The target is a bacterial DUF4325 domain-containing protein.

Target sequence: MDNKILVSIANDFSITPGPRSKEEGKFSGEAFRLNILEPKFKEAVEKNKKLVVNLDGVLGYGTSFLEEAFGGLARQYGSEKVLEVLELVSVEEPYFADDIINYIKDASK

Starting binder sequence: DDELMRRLRRVIRELGPDSPRGRMAVRRLREYQRIERAGDRSAEARRIIALIRENLPRLEERVARERAAQ

Backbone model:
């Protein structure tokens, strides 16, 4: 707890994550990245903490939402740095975390 | 007739409604049923149904693999 910053997508953003871009509709991956994920990531880096993102509690995720949010973060800050700082909690559907790790890694290719 | 409802019910039955993934699938079924019962044809309702449908095949594949491994 003291060494971690916590984000819950369901509680802090939406239980119905939406499309890739803000122009496409509500609760976009772009909006999540810009308004919540990146600011919390920067805080975690600044304070030398882990950023824990809990993926449970939503009705689901689209591939484009997750790629925009986490791939986008990695394109900006580098795959290795994001993987170093980020921890994912996805008990309901573990494959979401697997997909996110792949999107982050693909950002450096 | 209602393919999405049948698939969700099957997944819930196989996972058990009280497991974490079962509870998630129950939330999806309940929301789909709410939309259908209300006759809600709004863009938001269609988006939610599409989200549920998009996330179903991979859950089904995982459930099938886990059963085969037992």
């Amino acid at each position: 707890m003291d060494n971690k910053i916590l984000v819950s997508i369901a509680n802090d953003f939406s239980i119905t994550p939406g499309p890739r871009s803000k122009e496409e509709g509500k609760f976009s991956g772009e909006a999540f990245r810009l308004n919540i994920l990146e600011p919390k990531f920067k805080e975690a880096v600044e304070k030398n903490k882990k950023l824990v993102v809990n993926l449970d509690g939503v009705l689901g995720y689209g591939t484009s939402f997750l790629e925009e949010a986490f791939g986008g973060l990695a394109r900006q800050y580098g795959s290795e740095k994001v993987l170093e700082v980020l921890e994912l909690v996805s008990v309901e559907e573990p494959y979401f975390a697997d997909d996110i790790i792949n999107y982050i890694k693909d950002a450096s290719k | 007739d209602d393919e999405l409802m049948r698939r969700l019910r099957r997944v819930i039955r196989e996972l058990g409604p009280d497991s974490p993934r079962g509870r998630m699938a129950v939330r999806r079924l309940r929301e789909y049923q709410r939309i259908e019962r209300a006759g809600d044809r709004s863009a938001e309702a269609r988006r939610i149904i599409a989200l549920i449908r998009e996330n179903l095949p991979r859950l089904e594949e995982r459930v099938a693999r886990e059963r085969a491994a037992q």

All structures and binding outcomes here are computed predictions, not measurements.

## Candidate 1: Asn55→Met

Asn55→Met, in the binder's third helix, ranks lower than the starting design, which remains the running best. Asparagine lies against target Gly60 and hydrogen-bonds to the Tyr61 backbone. Methionine keeps the Gly60 contact and reaches target Phe96, but gives up that bond, while binder Arg47 and Ile48 lose hold of target Thr16. The added hydrophobic contact apparently cannot repay these losses.

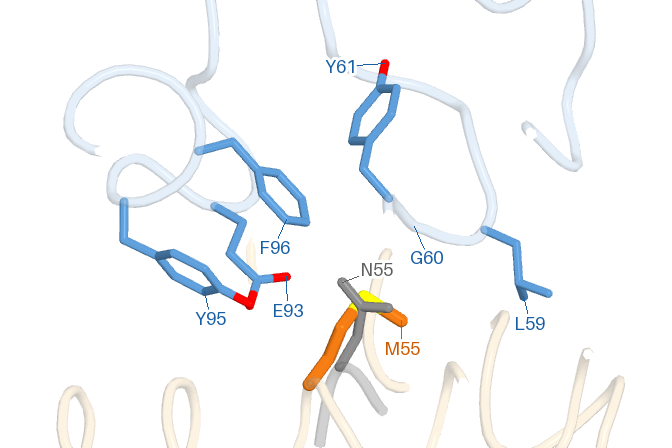
Asn55→Met beside target Gly60, Tyr61 and Phe96, with the old side chain gray, the new one orange and target residues blue. Here and below, any dashes link polar atoms that lie close in one sampled model; the text goes by what most predictions agree on, which may be fewer bonds.

## Candidate 2: Met24→Arg

Met24→Arg, in the second helix, is predicted to bind better and is carried forward. Methionine merely rests against target Glu92 and Glu93. Arginine forms salt bridges with both, touches target Leu59 and hydrogen-bonds to the target backbone at Leu55 and Val58. A positive charge probably suits this acidic patch better than a nonpolar chain.

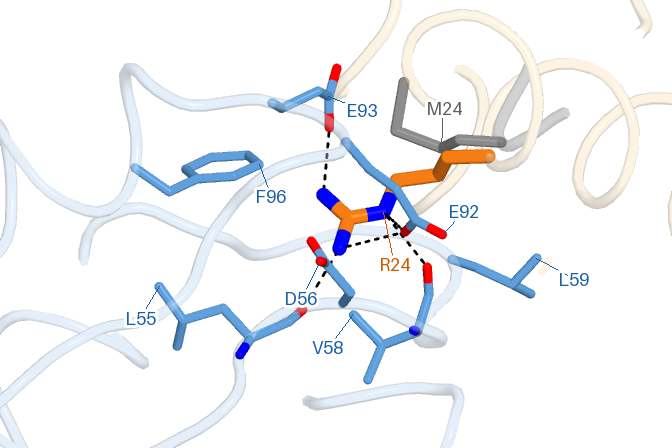
Met24→Arg among target Leu55, Val58, Leu59, Glu92 and Glu93.

## Candidate 3: Arg58→Met

In the third helix, Arg58→Met brings a large predicted loss and is discarded. Arginine lies along target Tyr95 and pairs with Asp99. Methionine cannot form that salt bridge, but the edited binder has no reliable placement on the target, so the cause remains uncertain.

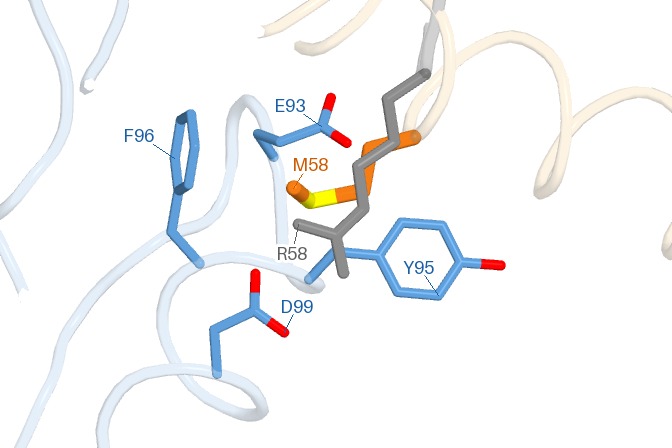
Arg58→Met near target Tyr95, Phe96 and Asp99.

## Candidate 4: Leu59→Ser

The predicted effect of Leu59→Ser, in the binder's third helix, is positive, and the edit joins the running best. Leucine touches target Glu93, whereas serine makes no lasting contact. Binder Arg21 gains a salt bridge to that glutamate and binder Pro20 meets target Glu92, although Arg24 loses its contacts with target Leu55, Val58 and Leu59. Removing a hydrophobic group from beside a charge may be what helps.

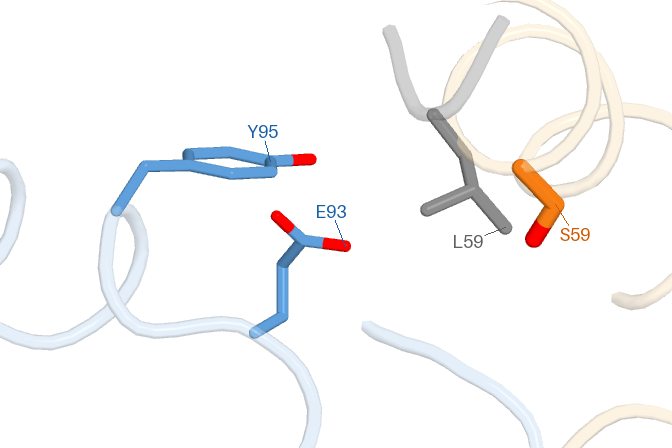
Binder Leu59→Ser with target Glu93 and Tyr95.

## Candidate 5: Arg47→Gln

Arg47→Gln, also in the third helix, ranks far lower, so arginine stays. It hydrogen-bonds to the backbone of target Thr16 and Pro17, and to the threonine's side chain. Glutamine only grazes target Pro19 and Gly25. Although it can donate hydrogen bonds, it is shorter and uncharged, and seems unable to grip this loop.

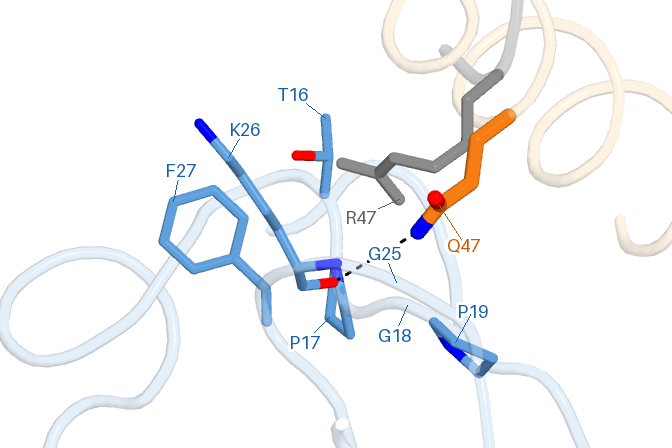
Arg47→Gln near target Thr16, Pro17, Pro19 and Gly25.

## Candidate 6: Arg28→Ile

With Arg28→Ile in the second helix, the design is predicted to bind much worse, and the edit is dropped. Both side chains touch target Leu59, but only arginine bonds to its backbone. Despite some new contacts elsewhere, binder Arg21 loses its salt bridge to target Glu93, and binder Arg27 its bond to target Gly57. The branched isoleucine may shift how the helix sits.

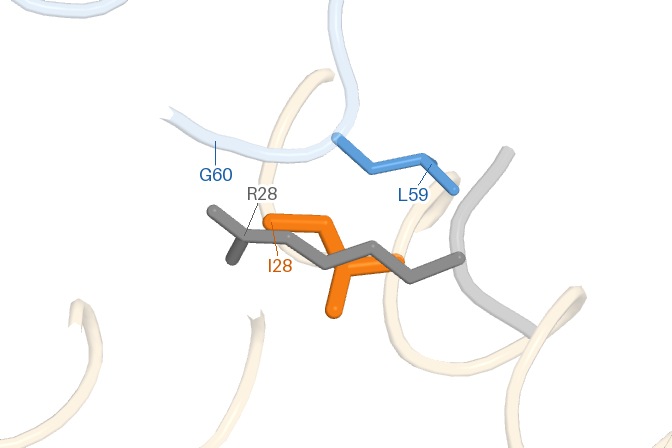
Arg28→Ile beside target Leu59 and Gly60.

## Candidate 7: Arg28→Ser

Arg28→Ser gives a predicted gain and becomes part of the running best. Serine hardly reaches target Leu59, but binder Arg24 takes over both the packing and the backbone bond there, leaving target Glu92. Since serine and isoleucine both forfeit Arg28's bond, that loss alone cannot explain the previous result. A small residue here plausibly leaves room for Arg24.

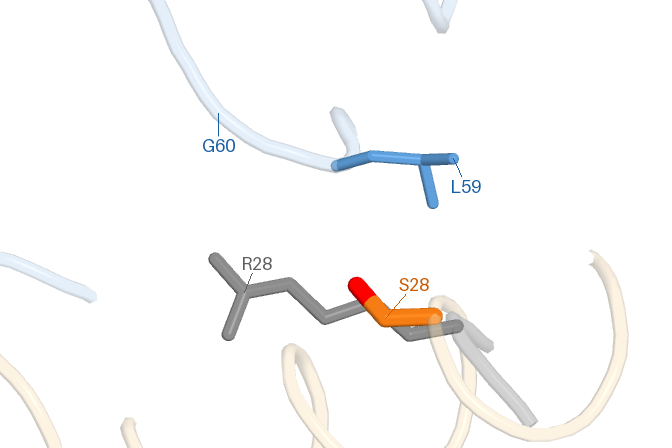
Arg28→Ser beside target Leu59 and Gly60.

## Candidate 8: Arg21→Glu

Arg21→Glu, in the second helix, has a negative predicted effect and is not kept. In the running best, arginine now rests on target Pro94. Glutamate only brushes target Glu92, and binder Arg24 loses its bond to target Leu59. Repulsion from the target's acidic patch is a likely cause.

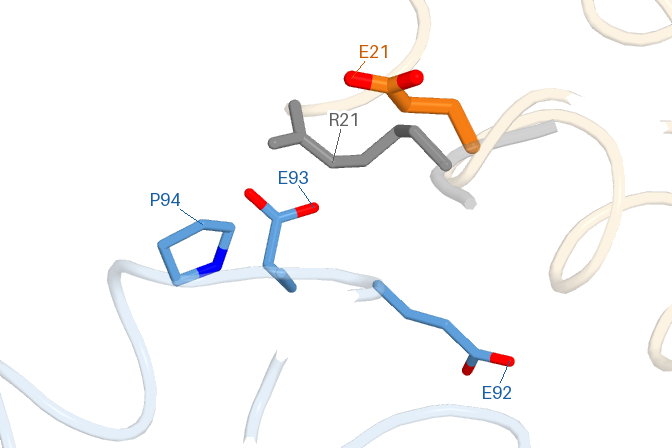
Arg21→Glu near target Glu92, Glu93 and Pro94.

## Candidate 9: Arg27→Gly

A large predicted loss follows Arg27→Gly in the second helix, leaving the running best unchanged. Arginine bonds to the backbone of target Gly57 and Val58, lies against Gly57 and Leu59, and forms a salt bridge with Glu92. Glycine retains only a trace of the Leu59 contact, and binder Pro20 and Arg24 also lose interactions. Its flexibility may weaken the helix too.

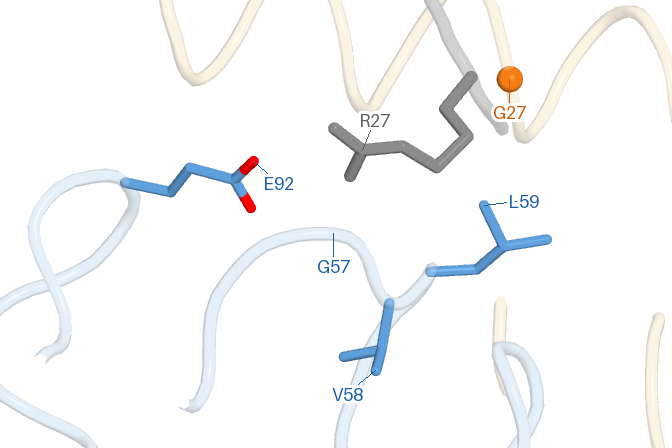
Arg27→Gly with target Gly57, Val58, Leu59 and Glu92.

## Candidate 10: Arg24→Phe

Arg24→Phe ranks far below the running best and is set aside. The ring sits against target Leu59 and Gly60, but cannot reproduce arginine's bond to the Leu59 backbone or its salt bridge with target Glu93. Together with the original methionine, this suggests that nonpolar packing is a poor substitute for charge and hydrogen bonding here.

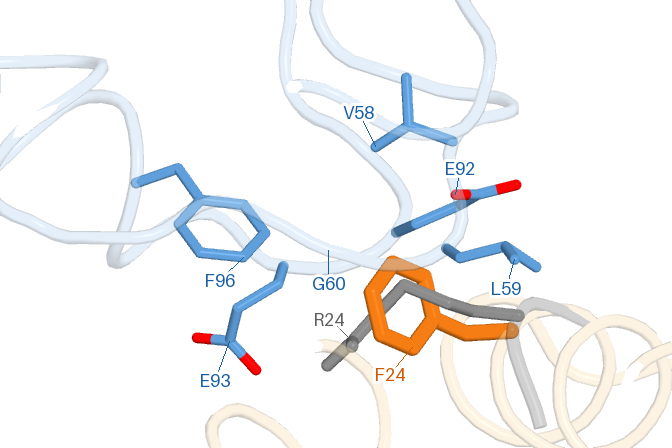
Arg24→Phe among target Leu59, Gly60, Glu92 and Glu93.

## Candidate 11: Ile48→Val

Ile48→Val, in the third helix, leaves predicted binding about the same, and isoleucine is retained. Both residues touch target Thr16, so isoleucine's extra carbon appears to contribute little.

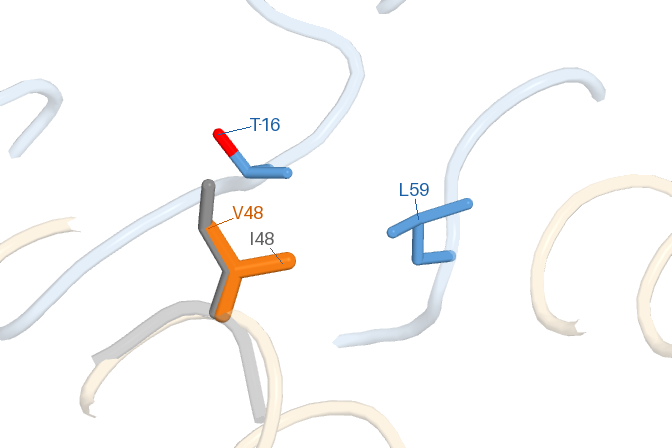
Ile48→Val near target Thr16 and Leu59.

## Candidate 12: Leu51→Gln

The predicted effect of Leu51→Gln, a turn further along, is strongly negative, so leucine stays. It nestles against target Thr16, Gly60 and Tyr61. With glutamine, no dependable binding arrangement emerges, leaving no new contacts to inspect. Burying a polar amide in this spot may be costly.

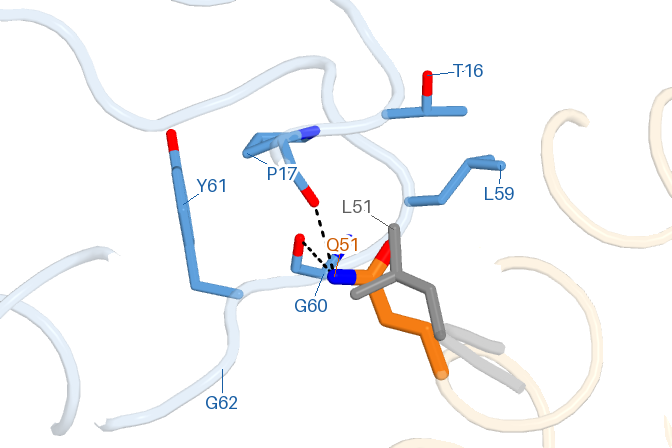
Leu51→Gln with target Thr16, Gly60 and Tyr61.

## Candidate 13: Met5→Glu

Met5→Glu, in the first helix, ranks about level with the running best and is not adopted. Neither residue makes sustained contact with the target, which may explain why a negative charge is tolerated here, unlike at binder position 21.

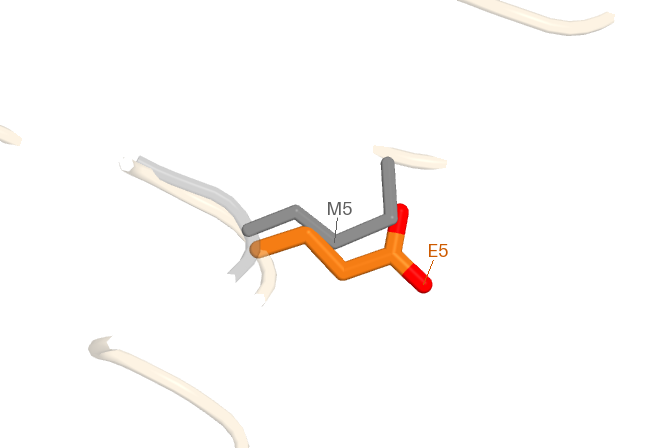
Met5→Glu, with no target residue close enough to draw.

## Candidate 14: Met5→Ala

Met5→Ala makes no clear predicted difference, and methionine remains. Alanine also stays clear of the target, supporting the view that this position matters little to the interface.

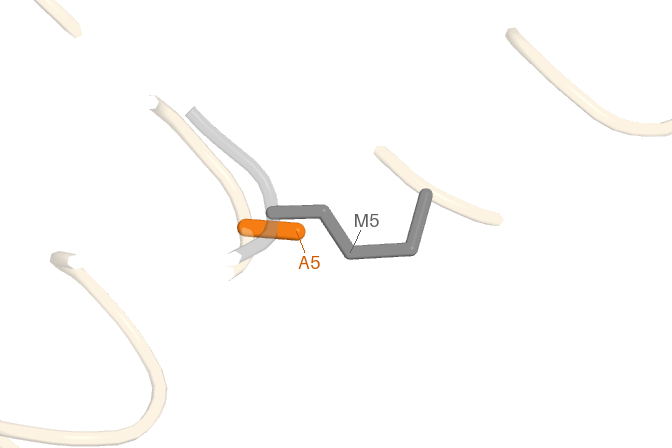
Met5→Ala, with no target residue near enough to appear.

## Candidate 15: Arg27→Thr

Arg27→Thr is predicted to bind far worse and is discarded. Threonine touches target Leu59 but loses the bonds to Gly57 and Val58 and the salt bridge with Glu92. Binder Arg24, Leu51 and Asn55 also shed contacts, while new ones appear at target Ile15 and Lys26. Like glycine, threonine probably lacks the reach and charge this site favors.

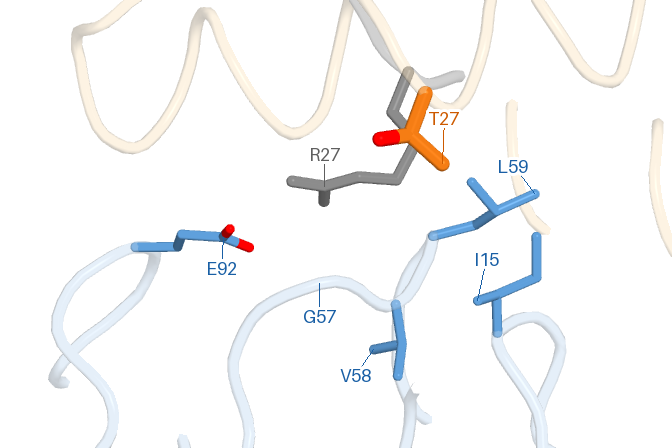
Arg27→Thr near target Ile15, Gly57, Val58, Leu59 and Glu92.

## Candidate 16: Arg58→Phe

The predicted effect of Arg58→Phe is roughly neutral, so the running best keeps arginine. Phenylalanine preserves contact with target Tyr95, adds Phe96 and gives up the Asp99 salt bridge; binder Arg24 also loses its bond to target Leu59. The salt bridge therefore looks replaceable: aromatic packing may compensate in a way that flexible methionine does not.

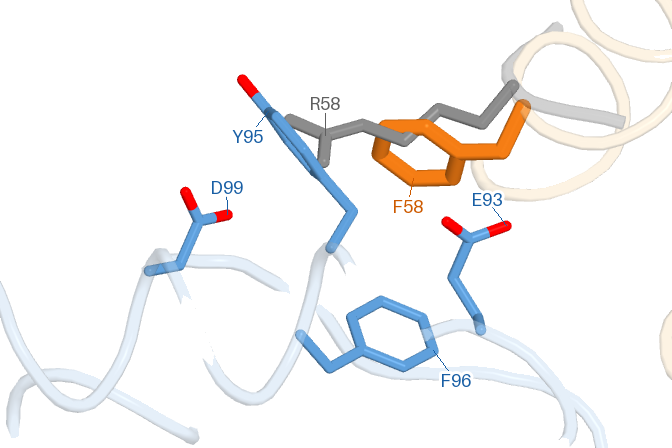
Arg58→Phe beside target Tyr95, Phe96 and Asp99.

## The final design and what the target favors

The overall best is candidate 7, which carries Met24→Arg, Arg28→Ser and Leu59→Ser. It ranks far higher than the starting design, and its interface is predicted with confidence.

Final binder sequence: DDELMRRLRRVIRELGPDSPRGRRAVRSLREYQRIERAGDRSAEARRIIALIRENLPRSEERVARERAAQ

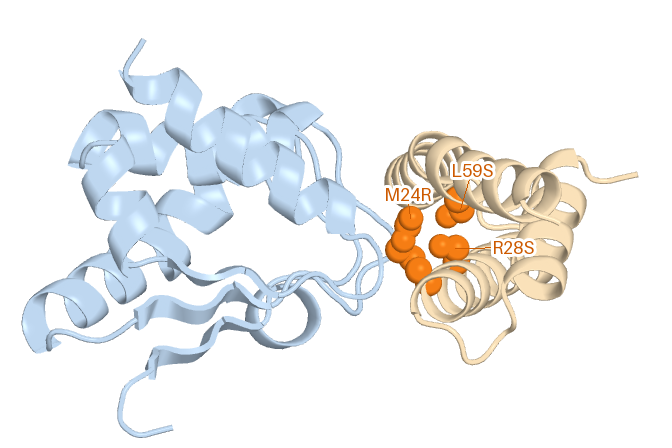
The final complex, with the target pale blue, the binder pale orange and side chains that differ from the start as orange spheres.

On the binder's second helix, the predictions favor long, positively charged hydrogen-bond donors. Arg24 and Arg27 engage both the target's backbone from Gly57 to Leu59 and its acidic Glu92 and Glu93. Nearby, binder position 28 does best with a small serine, and position 21 prefers arginine to glutamate.

On the third helix, they favor Arg47 for bonding to target Thr16 and Pro17, with hydrophobic Leu51 and hydrogen-bonding Asn55 against target Gly60 and Tyr61. Binder position 58 accepts arginine or phenylalanine beside target Tyr95, and binder position 59 prefers serine to leucine. Position 48 tolerates valine, and position 5 is indifferent to the edits tried.

The predictions argue against shortening binder Arg27 or Arg47, making position 51 polar, placing nonpolar residues at 24 or 55, and using isoleucine at 28 or methionine at 58. Overall, they favor a binder that hydrogen-bonds to the target's loop backbone and meets its acidic patch with positive charge.